# Heavy and light chain mutations in an antibody Fv against an ArsR/SmtB family transcription factor

The target is a metalloregulator ArsR/SmtB family transcription factor from Micrococcales.

Target sequence: MVQMTAESEDRAIAGAVDVFRTLAEGTRIRIILALAQHPESSVGQLASRVGRPAPAVSQHLNRLQRSGMVRRQRDGQRMLYHLVDEHAADLANTALHYAAVHLEDRPTHHAQTR

Starting antibody Fv, with the heavy and light chains each numbered sequentially from their own first residue: VH: DVQLQESGPSLVKPSQTLSLTCSVTGDFIIFGNWSWIRKFPGNRLEYMGYVGFDGETGYNPSLKSRISITRDTSKNQYYLDLNSVTTEDTATYYCANLYNSYWGQGTLVTVSA VL: DIVLTQSPATLSVTPGNSVSLSCRASQSVRSYLHWYQQKSHESPRLLIKAASTLMSGIPSRFSGSGSGTDFTLSINSVETEDFGMYFCQQYRGDIPTFGGGTKLEIK

Structure prediction before any mutation:
Amino acid sequence: MVQMTAESEDRAIAGAVDVFRTLAEGTRIRIILALAQHPESSVGQLASRVGRPAPAVSQHLNRLQRSGMVRRQRDGQRMLYHLVDEHAADLANTALHYAAVHLEDRPTHHAQTR
Amino acid sequence: DVQLQESGPSLVKPSQTLSLTCSVTGDFIIFGNWSWIRKFPGNRLEYMGYVGFDGETGYNPSLKSRISITRDTSKNQYYLDLNSVTTEDTATYYCANLYNSYWGQGTLVTVSA
Amino acid sequence: DIVLTQSPATLSVTPGNSVSLSCRASQSVRSYLHWYQQKSHESPRLLIKAASTLMSGIPSRFSGSGSGTDFTLSINSVETEDFGMYFCQQYRGDIPTFGGGTKLEIK
Repeated sequence: MVQMTAESEDRAIAGAVDVFRTLAEGTRIRIILALAQHPESSVGQLASRVGRPAPAVSQHLNRLQRSGMVRRQRDGQRMLYHLVDEHAADLANTALHYAAVHLEDRPTHHAQTR
Repeated sequence: DVQLQESGPSLVKPSQTLSLTCSVTGDFIIFGNWSWIRKFPGNRLEYMGYVGFDGETGYNPSLKSRISITRDTSKNQYYLDLNSVTTEDTATYYCANLYNSYWGQGTLVTVSA
Repeated sequence: DIVLTQSPATLSVTPGNSVSLSCRASQSVRSYLHWYQQKSHESPRLLIKAASTLMSGIPSRFSGSGSGTDFTLSINSVETEDFGMYFCQQYRGDIPTFGGGTKLEIK
């Protein structure tokens, strides 16, 4: 059943744009992929895995949390982050595969365009 | 359709290094975490470690003094090196991507004098 | 390490009957637990992710339940193609660990 109005459709599109804006950052993509593989991770663990300073990773985690893509929970004195569900990781993986298949412009080691 | 295939020697002498290759087709190893897992006689599975995005690695602490996992993204291959093997390292070795549940067929490596 | 204990080690069943396989964790893994099937001469196949999510392409006669430390894989009306090994795997800890497996065999 479809119960969409023009205003409701505009709101849905704006929401999708916000999702893509959140994913339009290389460190945030790396964080999402790391959380898909390690479902409970501290800021320090994520910083090590994605190769960025912990303060920068913490700011990206705040952005991801505000977008509803990650949540945190207390484990003793640490805060552990996890993905809310599989959607963020699925979107990130789809974009990466699309780029590898459709946007790569030889040679085999990186994409280039003229 | 993604395929992982292990290759390497089936027999290694004690104290030598066990070296295996995983060749991946149908997906790019530059993405995700790519693991080695072994199954001992008696069906016990042990996670050995992974190589992931940007070459980041994580190893089972019981192996970390002996294990190295590396990759070559231009060949779409990743590798296991396990140093100083003993007969207790006799197992079937699998390459795998656990997130996507991709598994190789497994290769039996026997360590004996 | 988080130890996973599977029971029974072997389960004999007549096709058409239903079975339940147990996996018990030494500490809570919440719902970070997978179930795999491995038939002879095949690689492991993921059946259930995250304790209860049935993977695409897996028959609906398979189901998973539980959380924390006690987990169950259920197979309604076992078919001949279901015989083989079943493993649980946790991914909450610093490294994944696997259960010892349950062999499902024809009675």

Nothing here was measured in a lab: the structures are computed, and each effect was called from a structure prediction model's own scoring of the interface.

## The CDR-H1 tip, CDR-H3 and CDR-L1

It seemed from the predictions that heavy I30R, when placed in the running best (here still the starting design), was favorable to binding. Heavy Ile30 sits in CDR-H1 and had no lasting contact with the target. The modelled Arg30 formed a salt bridge with target Glu104. Nearby, heavy Phe28 came to rest against target Val101, and the backbone of heavy Asn33 hydrogen-bonded to target Gln37. A likely reason for the gain is that a positive charge found a negative partner where a greasy side chain had none. I30R was carried forward.

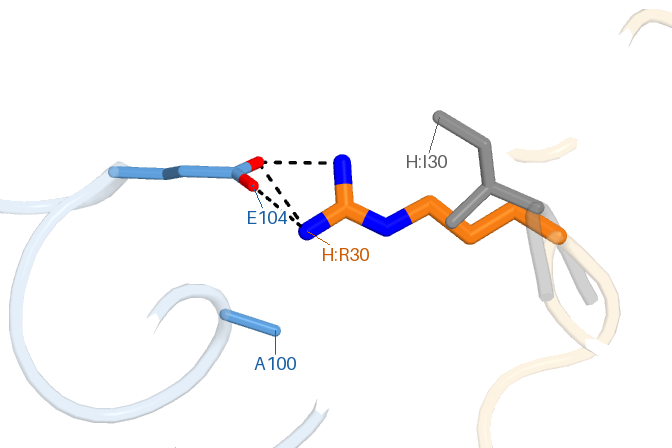
Close-up of heavy I30R near target Ala100 and Glu104, with the old side chain in gray, the new one in orange and the target's residues in blue. The close-ups each come from a single predicted structure, whose polar contacts are dashed; the text follows the consensus of the predictions, so the two can differ.

Binding to the target after heavy Y99L together with light Y32H: predicted to be greatly reduced, tentatively. Heavy Tyr99, in CDR-H3, had lain against target Ala36 and Gln37, while light Tyr32, in CDR-L1, had covered target Pro39 and Glu40. The model could not place either new residue with confidence, so no replacement contacts can be read. Both mutations removed a tyrosine from the interface, and the loss of those broad aromatic surfaces may be what hurt. Which of the two mattered more is unknown. The running best was kept.

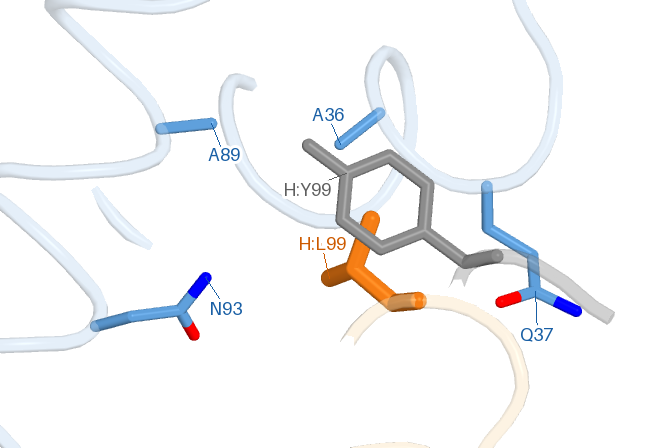
Close-up of heavy Y99L near target Ala36, Gln37, Ala89 and Asn93.

Here heavy F31R with heavy N33G lowered predicted binding by a large margin. Both residues are in CDR-H1. Phe31 had sat against target Leu96 and Ala100. Asn33 had touched target Gln37, hydrogen-bonded to it through its backbone, and also hydrogen-bonded to target His38. Neither new residue was placed reliably. Arginine brings charge to a greasy patch, and glycine has no side chain to offer, so either change could plausibly have done harm; the pair does not separate them. The mutant was set aside.

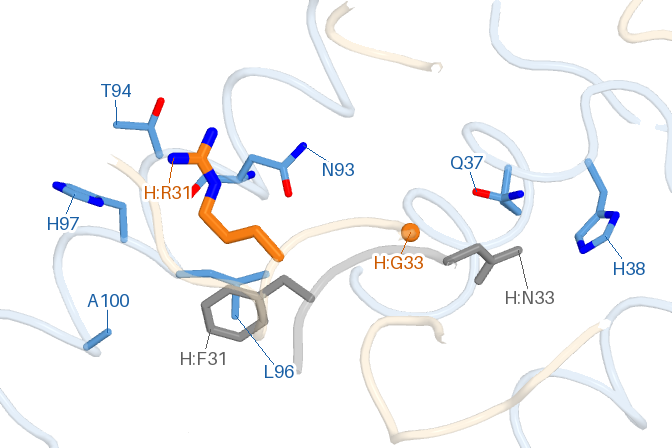
Close-up of heavy F31R and N33G near target Gln37, His38, Leu96 and Ala100.

## CDR-H1, CDR-H2 and CDR-L3

The next mutant was the running best carrying heavy G32Y and light Y91K, which was predicted to match the running best in binding the target. Heavy Gly32, in CDR-H1, had only grazed target Gln37; Tyr32 made similarly slight contact with Gln37 and Asn93. Light Tyr91, in CDR-L3, had rested on target Pro39, and Lys91 kept only a trace of that contact. The binder also settled differently, with new salt bridges from heavy Glu56 and light Asp94 to target Arg49. These may have made up for the weaker contact at Pro39, though the two mutations could also have had opposing effects. The running best stayed as it was.

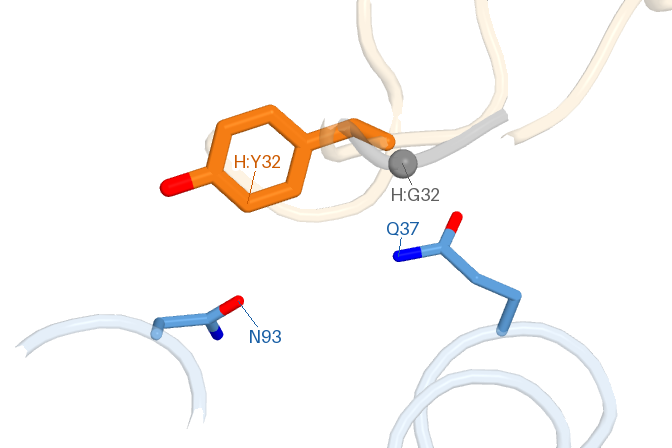
Close-up of heavy G32Y near target Gln37 and Asn93.

The effect of heavy E56K on target engagement was predicted to be a reduction relative to the running best. Glu56, in CDR-H2, lay against target Arg49, and so did Lys56. The contact survived, but its character changed: an acid beside an arginine became a second positive charge, and repulsion is a plausible cause of the loss. The pose moved too. Heavy Tyr99 gained contact with target Ala89 and a hydrogen bond to Asp90, while heavy Asp27 lost its hydrogen bond to target His97, Phe28 left His97, and the backbone bond from Asn33 to Gln37 disappeared. The mutation was not carried forward.

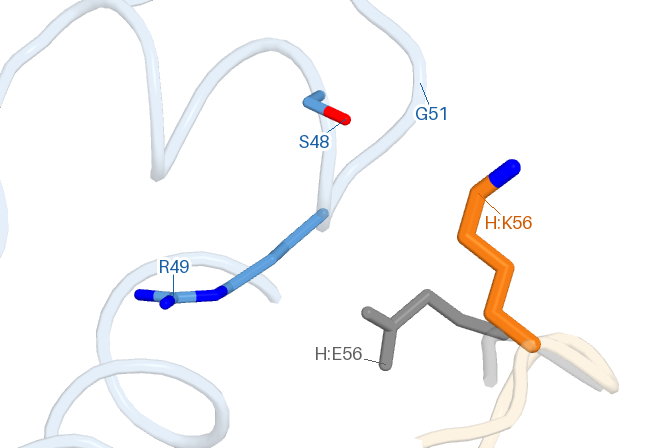
Close-up of heavy E56K near target Ser48, Arg49 and Gly51.

It was binding to the target that was assessed for the mutant with heavy N33K and heavy Y50S; it was predicted to bind far less strongly than the running best. Asn33 in CDR-H1 and Tyr50 in CDR-H2 both met target His38, the first through a hydrogen bond and the second through a hydrogen bond and side-chain contact. Neither replacement could be positioned with confidence. Lysine is longer and charged, and serine is much smaller than tyrosine, so the fit around His38 may have suffered from both sides. The share of each is not known. The running best was retained.

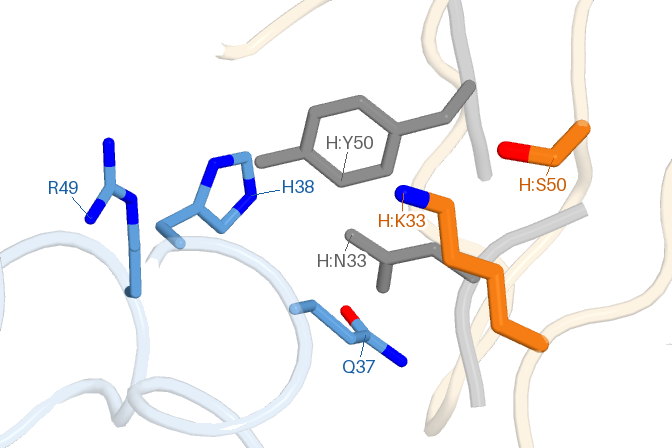
Close-up of heavy N33K and Y50S near target Gln37, His38 and Arg49.

It seemed that heavy G58T, when placed in the running best, was unfavorable to predicted binding. Position 58 is in CDR-H2, and neither the glycine nor the threonine held any lasting contact with the target. What changed lay elsewhere: the pose shifted, heavy Asp27 lost its hydrogen bond to target His97, and Phe28 lost contact with His97 and Val101. The local contacts do not explain the drop, so any effect of the added side chain would have to be indirect. Gly58 was kept.

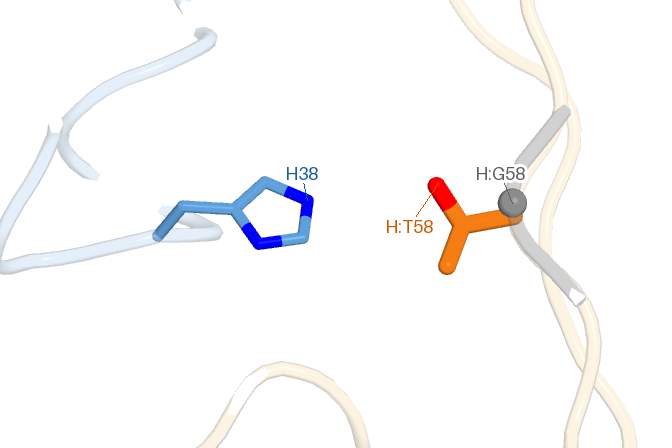
Close-up of heavy G58T near target His38.

## CDR-H1 against the target helices and loop

Binding to the target after heavy F31V: predicted to be reduced, tentatively. In place of Phe31's contact with target Leu96 and Ala100, Val31 touched Asn93, Leu96 and His97. Heavy Arg30 now lay against Glu104, and heavy Asn33 and Tyr47 each hydrogen-bonded to Gln37. Against that, Asp27 lost its bond to His97, and Asn33 lost both its backbone bond to Gln37 and its bond to His38. Valine is greasy but smaller than phenylalanine and not aromatic, so it probably filled this spot less well. Phe31 stayed in the running best.

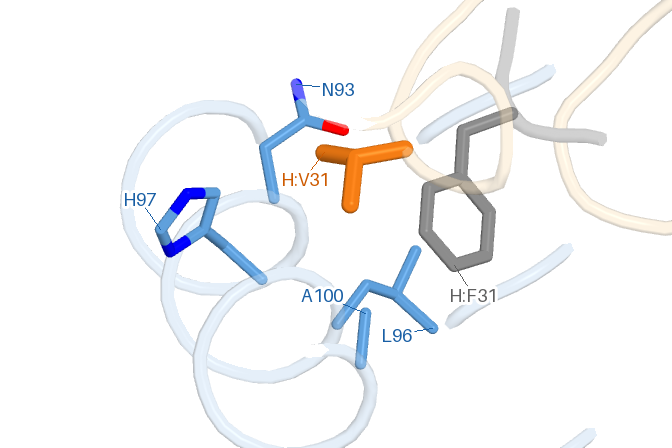
Close-up of heavy F31V near target Asn93, Leu96, His97 and Ala100.

Here heavy N33T lowered predicted binding. Thr33 still touched target Gln37, but the backbone hydrogen bond to Gln37 and the bond to His38 were both gone. Light Lys49, a framework residue, now lay against target Glu86, while heavy Asp27 lost its hydrogen bond to His97 and Phe28 pulled away from His97 and Val101. Threonine is polar, but it lacks asparagine's amide group, which may be what this position needs to keep its bonds. This mutation came alone, so the predicted loss belongs to it. Asn33 was retained.

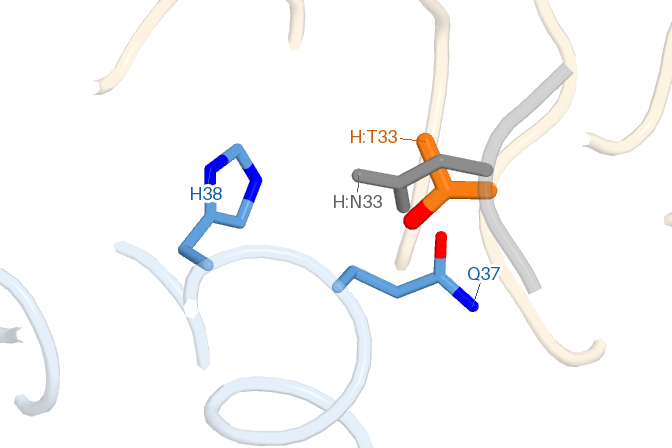
Close-up of heavy N33T near target Gln37 and His38.

The following mutant was the running best carrying heavy R30L and heavy N33S, which was predicted to underperform the running best in binding the target. Leu30 could not keep Arg30's salt bridge with target Glu104 and found no lasting contact of its own. Ser33 touched Gln37 and hydrogen-bonded to it, but the backbone bond to Gln37 and the bond to His38 were lost. Heavy Phe28 also left His97 as the pose shifted. Losing a charged partner and losing part of asparagine's bonding are both reasonable explanations, and the pair cannot tell them apart. Neither mutation was carried forward.

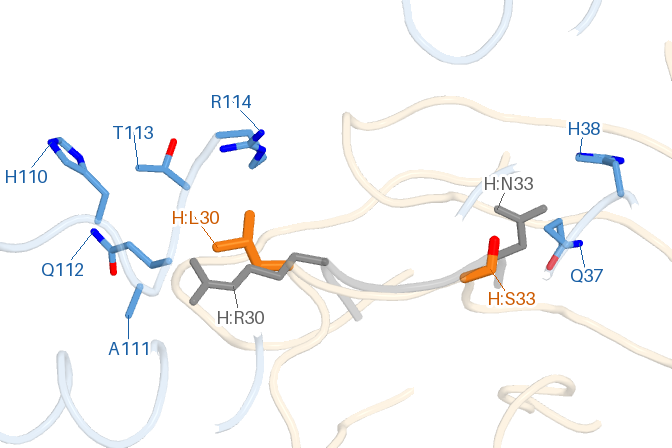
Close-up of heavy R30L and N33S near target Gln37, His38 and the chain end from His110 to Arg114.

The effect of heavy F31Y on target engagement was predicted to be a reduction relative to the running best. Tyr31 stayed against target Leu96 but no longer touched Ala100. Heavy Glu56 gained a salt bridge with Arg49, while Phe28 lost its contacts with His97 and Val101. Tyrosine keeps the aromatic ring and adds a polar hydroxyl, which may sit poorly beside such greasy neighbors. Phe31 remained.

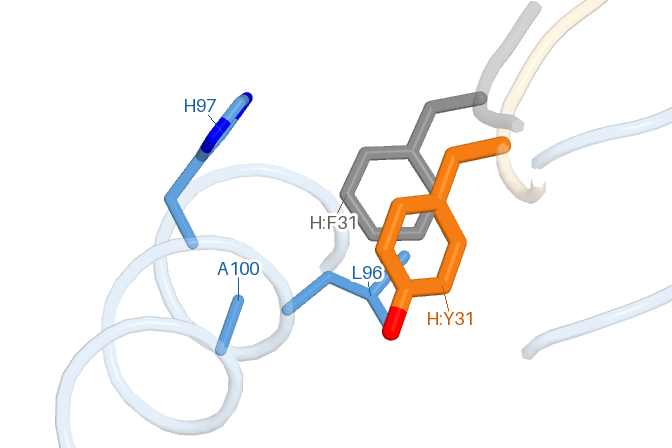
Close-up of heavy F31Y near target Leu96, His97 and Ala100.

It was binding to the target that was assessed for the heavy G32S mutant; it was predicted to bind about as strongly as the running best. Where Gly32 had only brushed target Gln37, Ser32 hydrogen-bonded to it, and light Asp94 formed a salt bridge with Arg49. A small polar side chain evidently fitted here in the model, but the extra bonds brought no predicted gain. The running best was left unchanged, with Gly32.

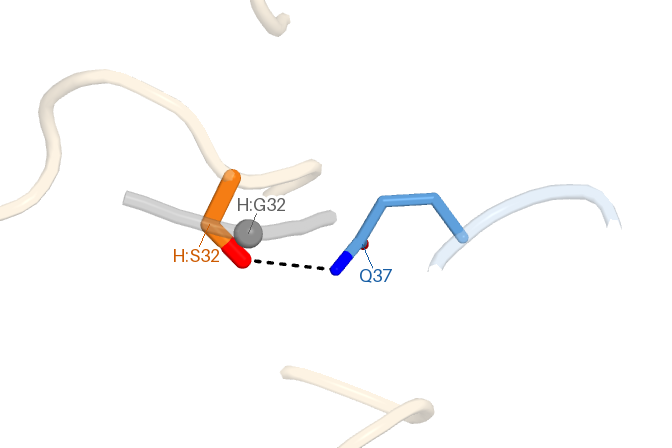
Close-up of heavy G32S near target Gln37.

## CDR-H1 and CDR-H2 together

It seemed from the predictions that heavy R30S with heavy F53M, when placed in the running best, was favorable to binding. Ser30 gave up the salt bridge with target Glu104 and made no lasting contact. In CDR-H2, Phe53 had lain against target Arg30 and Leu33; Met53 lay against Arg30 and Ala34. The pose shifted, bringing heavy Asp54 against Gly51 and heavy Glu56 into a salt bridge with Arg49. Asp27 lost its bond to His97, and Phe28 its contacts with His97 and Val101, losses also seen in weaker mutants, so they need not be decisive. Methionine's flexible, greasy side chain may have suited this surface, but the pair does not show which mutation helped. Both were carried forward.

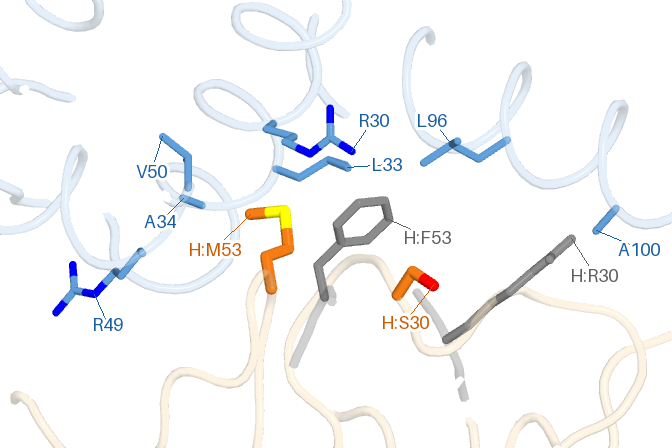
Close-up of heavy R30S and F53M near target Arg30, Leu33, Ala34 and Ala100.

Binding to the target after heavy F28H with heavy N33D: predicted to be unchanged, tentatively. Phe28, in CDR-H1, had rested on target Ala100, and His28 made only slight contact there. Asp33 reproduced all of Asn33's contacts: the touch on Gln37, the backbone bond to it, and the bond to His38. Aspartate is close to asparagine in size and can also hydrogen-bond, which may be why it was tolerated. The running best kept Phe28 and Asn33.

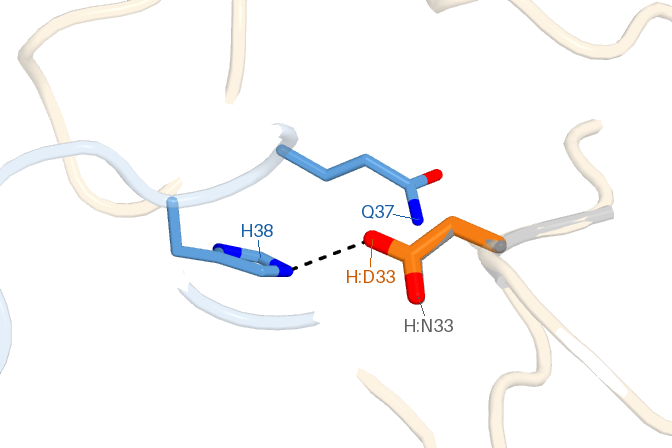
Close-up of heavy N33D near target Gln37 and His38.

Here heavy G32S with heavy D54T raised predicted binding. Ser32 again hydrogen-bonded to target Gln37. In CDR-H2, Asp54 had lain against Gly51; the side chain of Thr54 instead hydrogen-bonded to the backbone of Ser48 and rested on Val50. Heavy Glu56 lost its salt bridge with Arg49. Threonine offers both a hydroxyl and a methyl group, which fits a polar contact beside a greasy one. Since G32S alone had been neutral in an earlier background, D54T is the likelier source of the gain, though a joint effect is possible. Both mutations were carried forward.

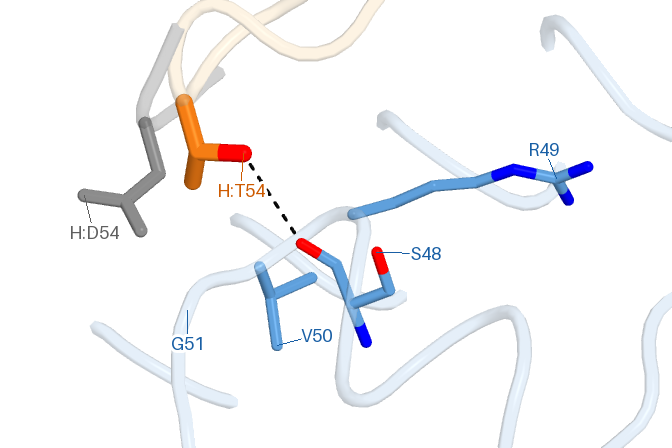
Close-up of heavy D54T near target Ser48, Arg49, Val50 and Gly51.

## CDR-H1 with CDR-L3, CDR-H3 and CDR-H2

The next mutant was the running best carrying heavy N33Y and light R92W, which was predicted to underperform the running best in binding the target. Tyr33 touched target Ala34, Gln37 and His38 but made none of Asn33's hydrogen bonds. In CDR-L3, Trp92 still lay against Glu40 but lost Arg92's salt bridge with it. Around them, Gly26 gained a backbone bond to His97, Phe28 met Ala99 and heavy Tyr99 met Ala89; however, Ser32 lost its bond to Gln37, Tyr99 left Gln37, and light Lys49 lost its salt bridge with Glu86. More contact surface apparently did not repay the lost polar and charged pairings. The two mutations were not separated, and the running best stood.

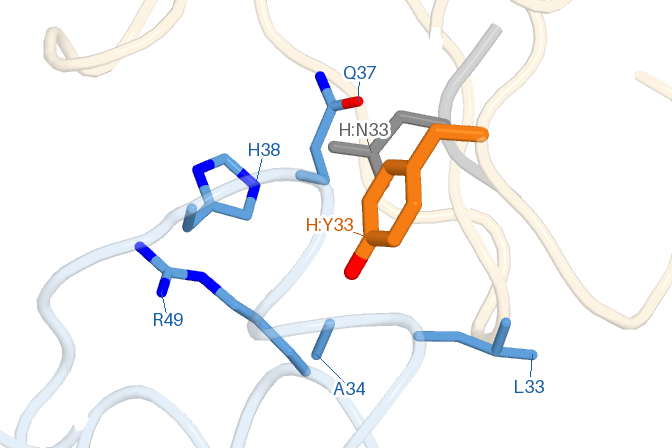
Close-up of heavy N33Y near target Leu33, Ala34, Gln37 and His38.

The effect of heavy N33D with heavy S101A on target engagement was predicted to be comparable to the running best. Asp33 once more kept every contact of Asn33. Position 101, in CDR-H3, had no lasting contact with the target as serine or as alanine, so little change would be expected from it. The running best was kept.

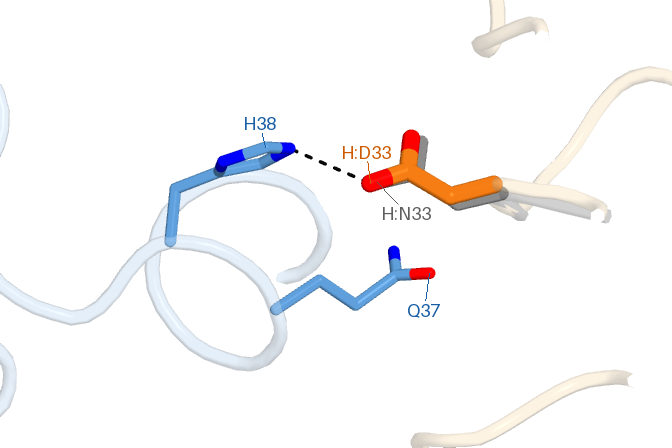
Close-up of heavy N33D near target Gln37 and His38.

It was binding to the target that was assessed for the mutant with heavy F28H and heavy Y50S; it was predicted to bind less strongly than the running best. His28 left Ala100 and only skimmed Glu104. Tyr50 had rested on His38, whereas Ser50 reached nothing lasting. Ser32 lost its bond to Gln37, and Asn33 lost its side-chain contact with Gln37 and its bond to His38. Serine is probably too small to replace tyrosine against His38. F28H had been tolerated alongside N33D, which points toward Y50S without proving it. Neither mutation was adopted.

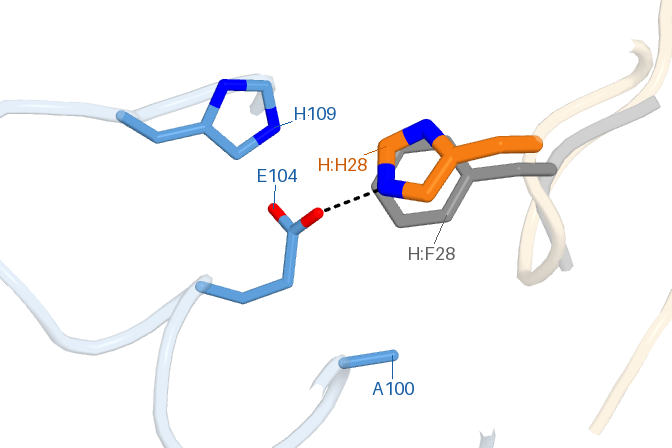
Close-up of heavy F28H near target Ala100, Glu104 and His109.

The overall best was therefore the mutant that added G32S and D54T to R30S and F53M. It differs from the starting design at four heavy chain positions, Ser30, Ser32, Met53 and Thr54, and was predicted to bind far better than the start, with moderate confidence in its modelled interface.

Final design, heavy and light chains: VH: DVQLQESGPSLVKPSQTLSLTCSVTGDFISFSNWSWIRKFPGNRLEYMGYVGMTGETGYNPSLKSRISITRDTSKNQYYLDLNSVTTEDTATYYCANLYNSYWGQGTLVTVSA VL: DIVLTQSPATLSVTPGNSVSLSCRASQSVRSYLHWYQQKSHESPRLLIKAASTLMSGIPSRFSGSGSGTDFTLSINSVETEDFGMYFCQQYRGDIPTFGGGTKLEIK

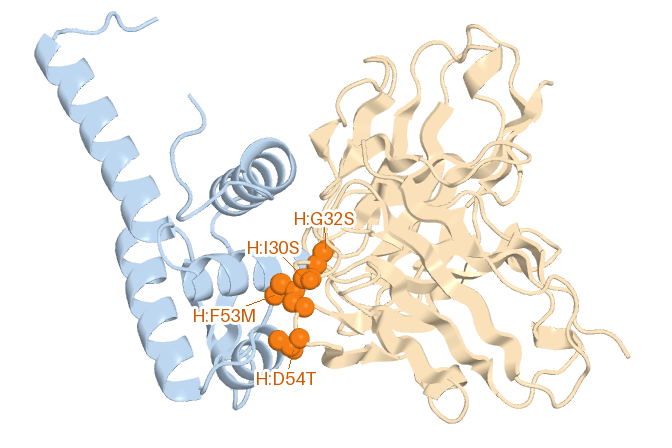
The whole final complex, with the target in pale blue, the binder in pale orange, and the side chains that differ from the start shown as orange spheres.

## What this target wants from a binder

The predictions favor a heavy chain that carries most of the interface through CDR-H1 and CDR-H2. Position 31 wants phenylalanine against target Leu96: valine and tyrosine each lowered predicted binding alone, and arginine was in a pair that fared far worse. Position 33 wants asparagine, or aspartate, to serve target Gln37 and His38. Threonine was worse alone, and glycine, lysine, serine and tyrosine all appeared in weaker pairs.

Position 50 appears to want tyrosine against His38, since serine was in two losing pairs. Position 56 favors an acid facing target Arg49, and lysine should be avoided. Methionine at 53 and threonine at 54 look promising against target Arg30 to Ala34 and Ser48 to Val50, though each arrived with a partner. Position 32 accepts serine, and 58 is best left as glycine. Position 30 is less clear: arginine beat isoleucine, yet serine was later part of a better pair.

Heavy Tyr99 and light Tyr32 are worth keeping as aromatics, because replacing both together was costly. On the light chain, basic residues suit the target's acidic spots: Arg30 and Arg92 face Glu40, and Lys49 faces Glu86. Only Arg92 among these was tested, and only in a pair. Across the interface, the predictions advise against putting charge on the greasy Leu96 patch, or trading the hydrogen bonds at Gln37 and His38 for bulk.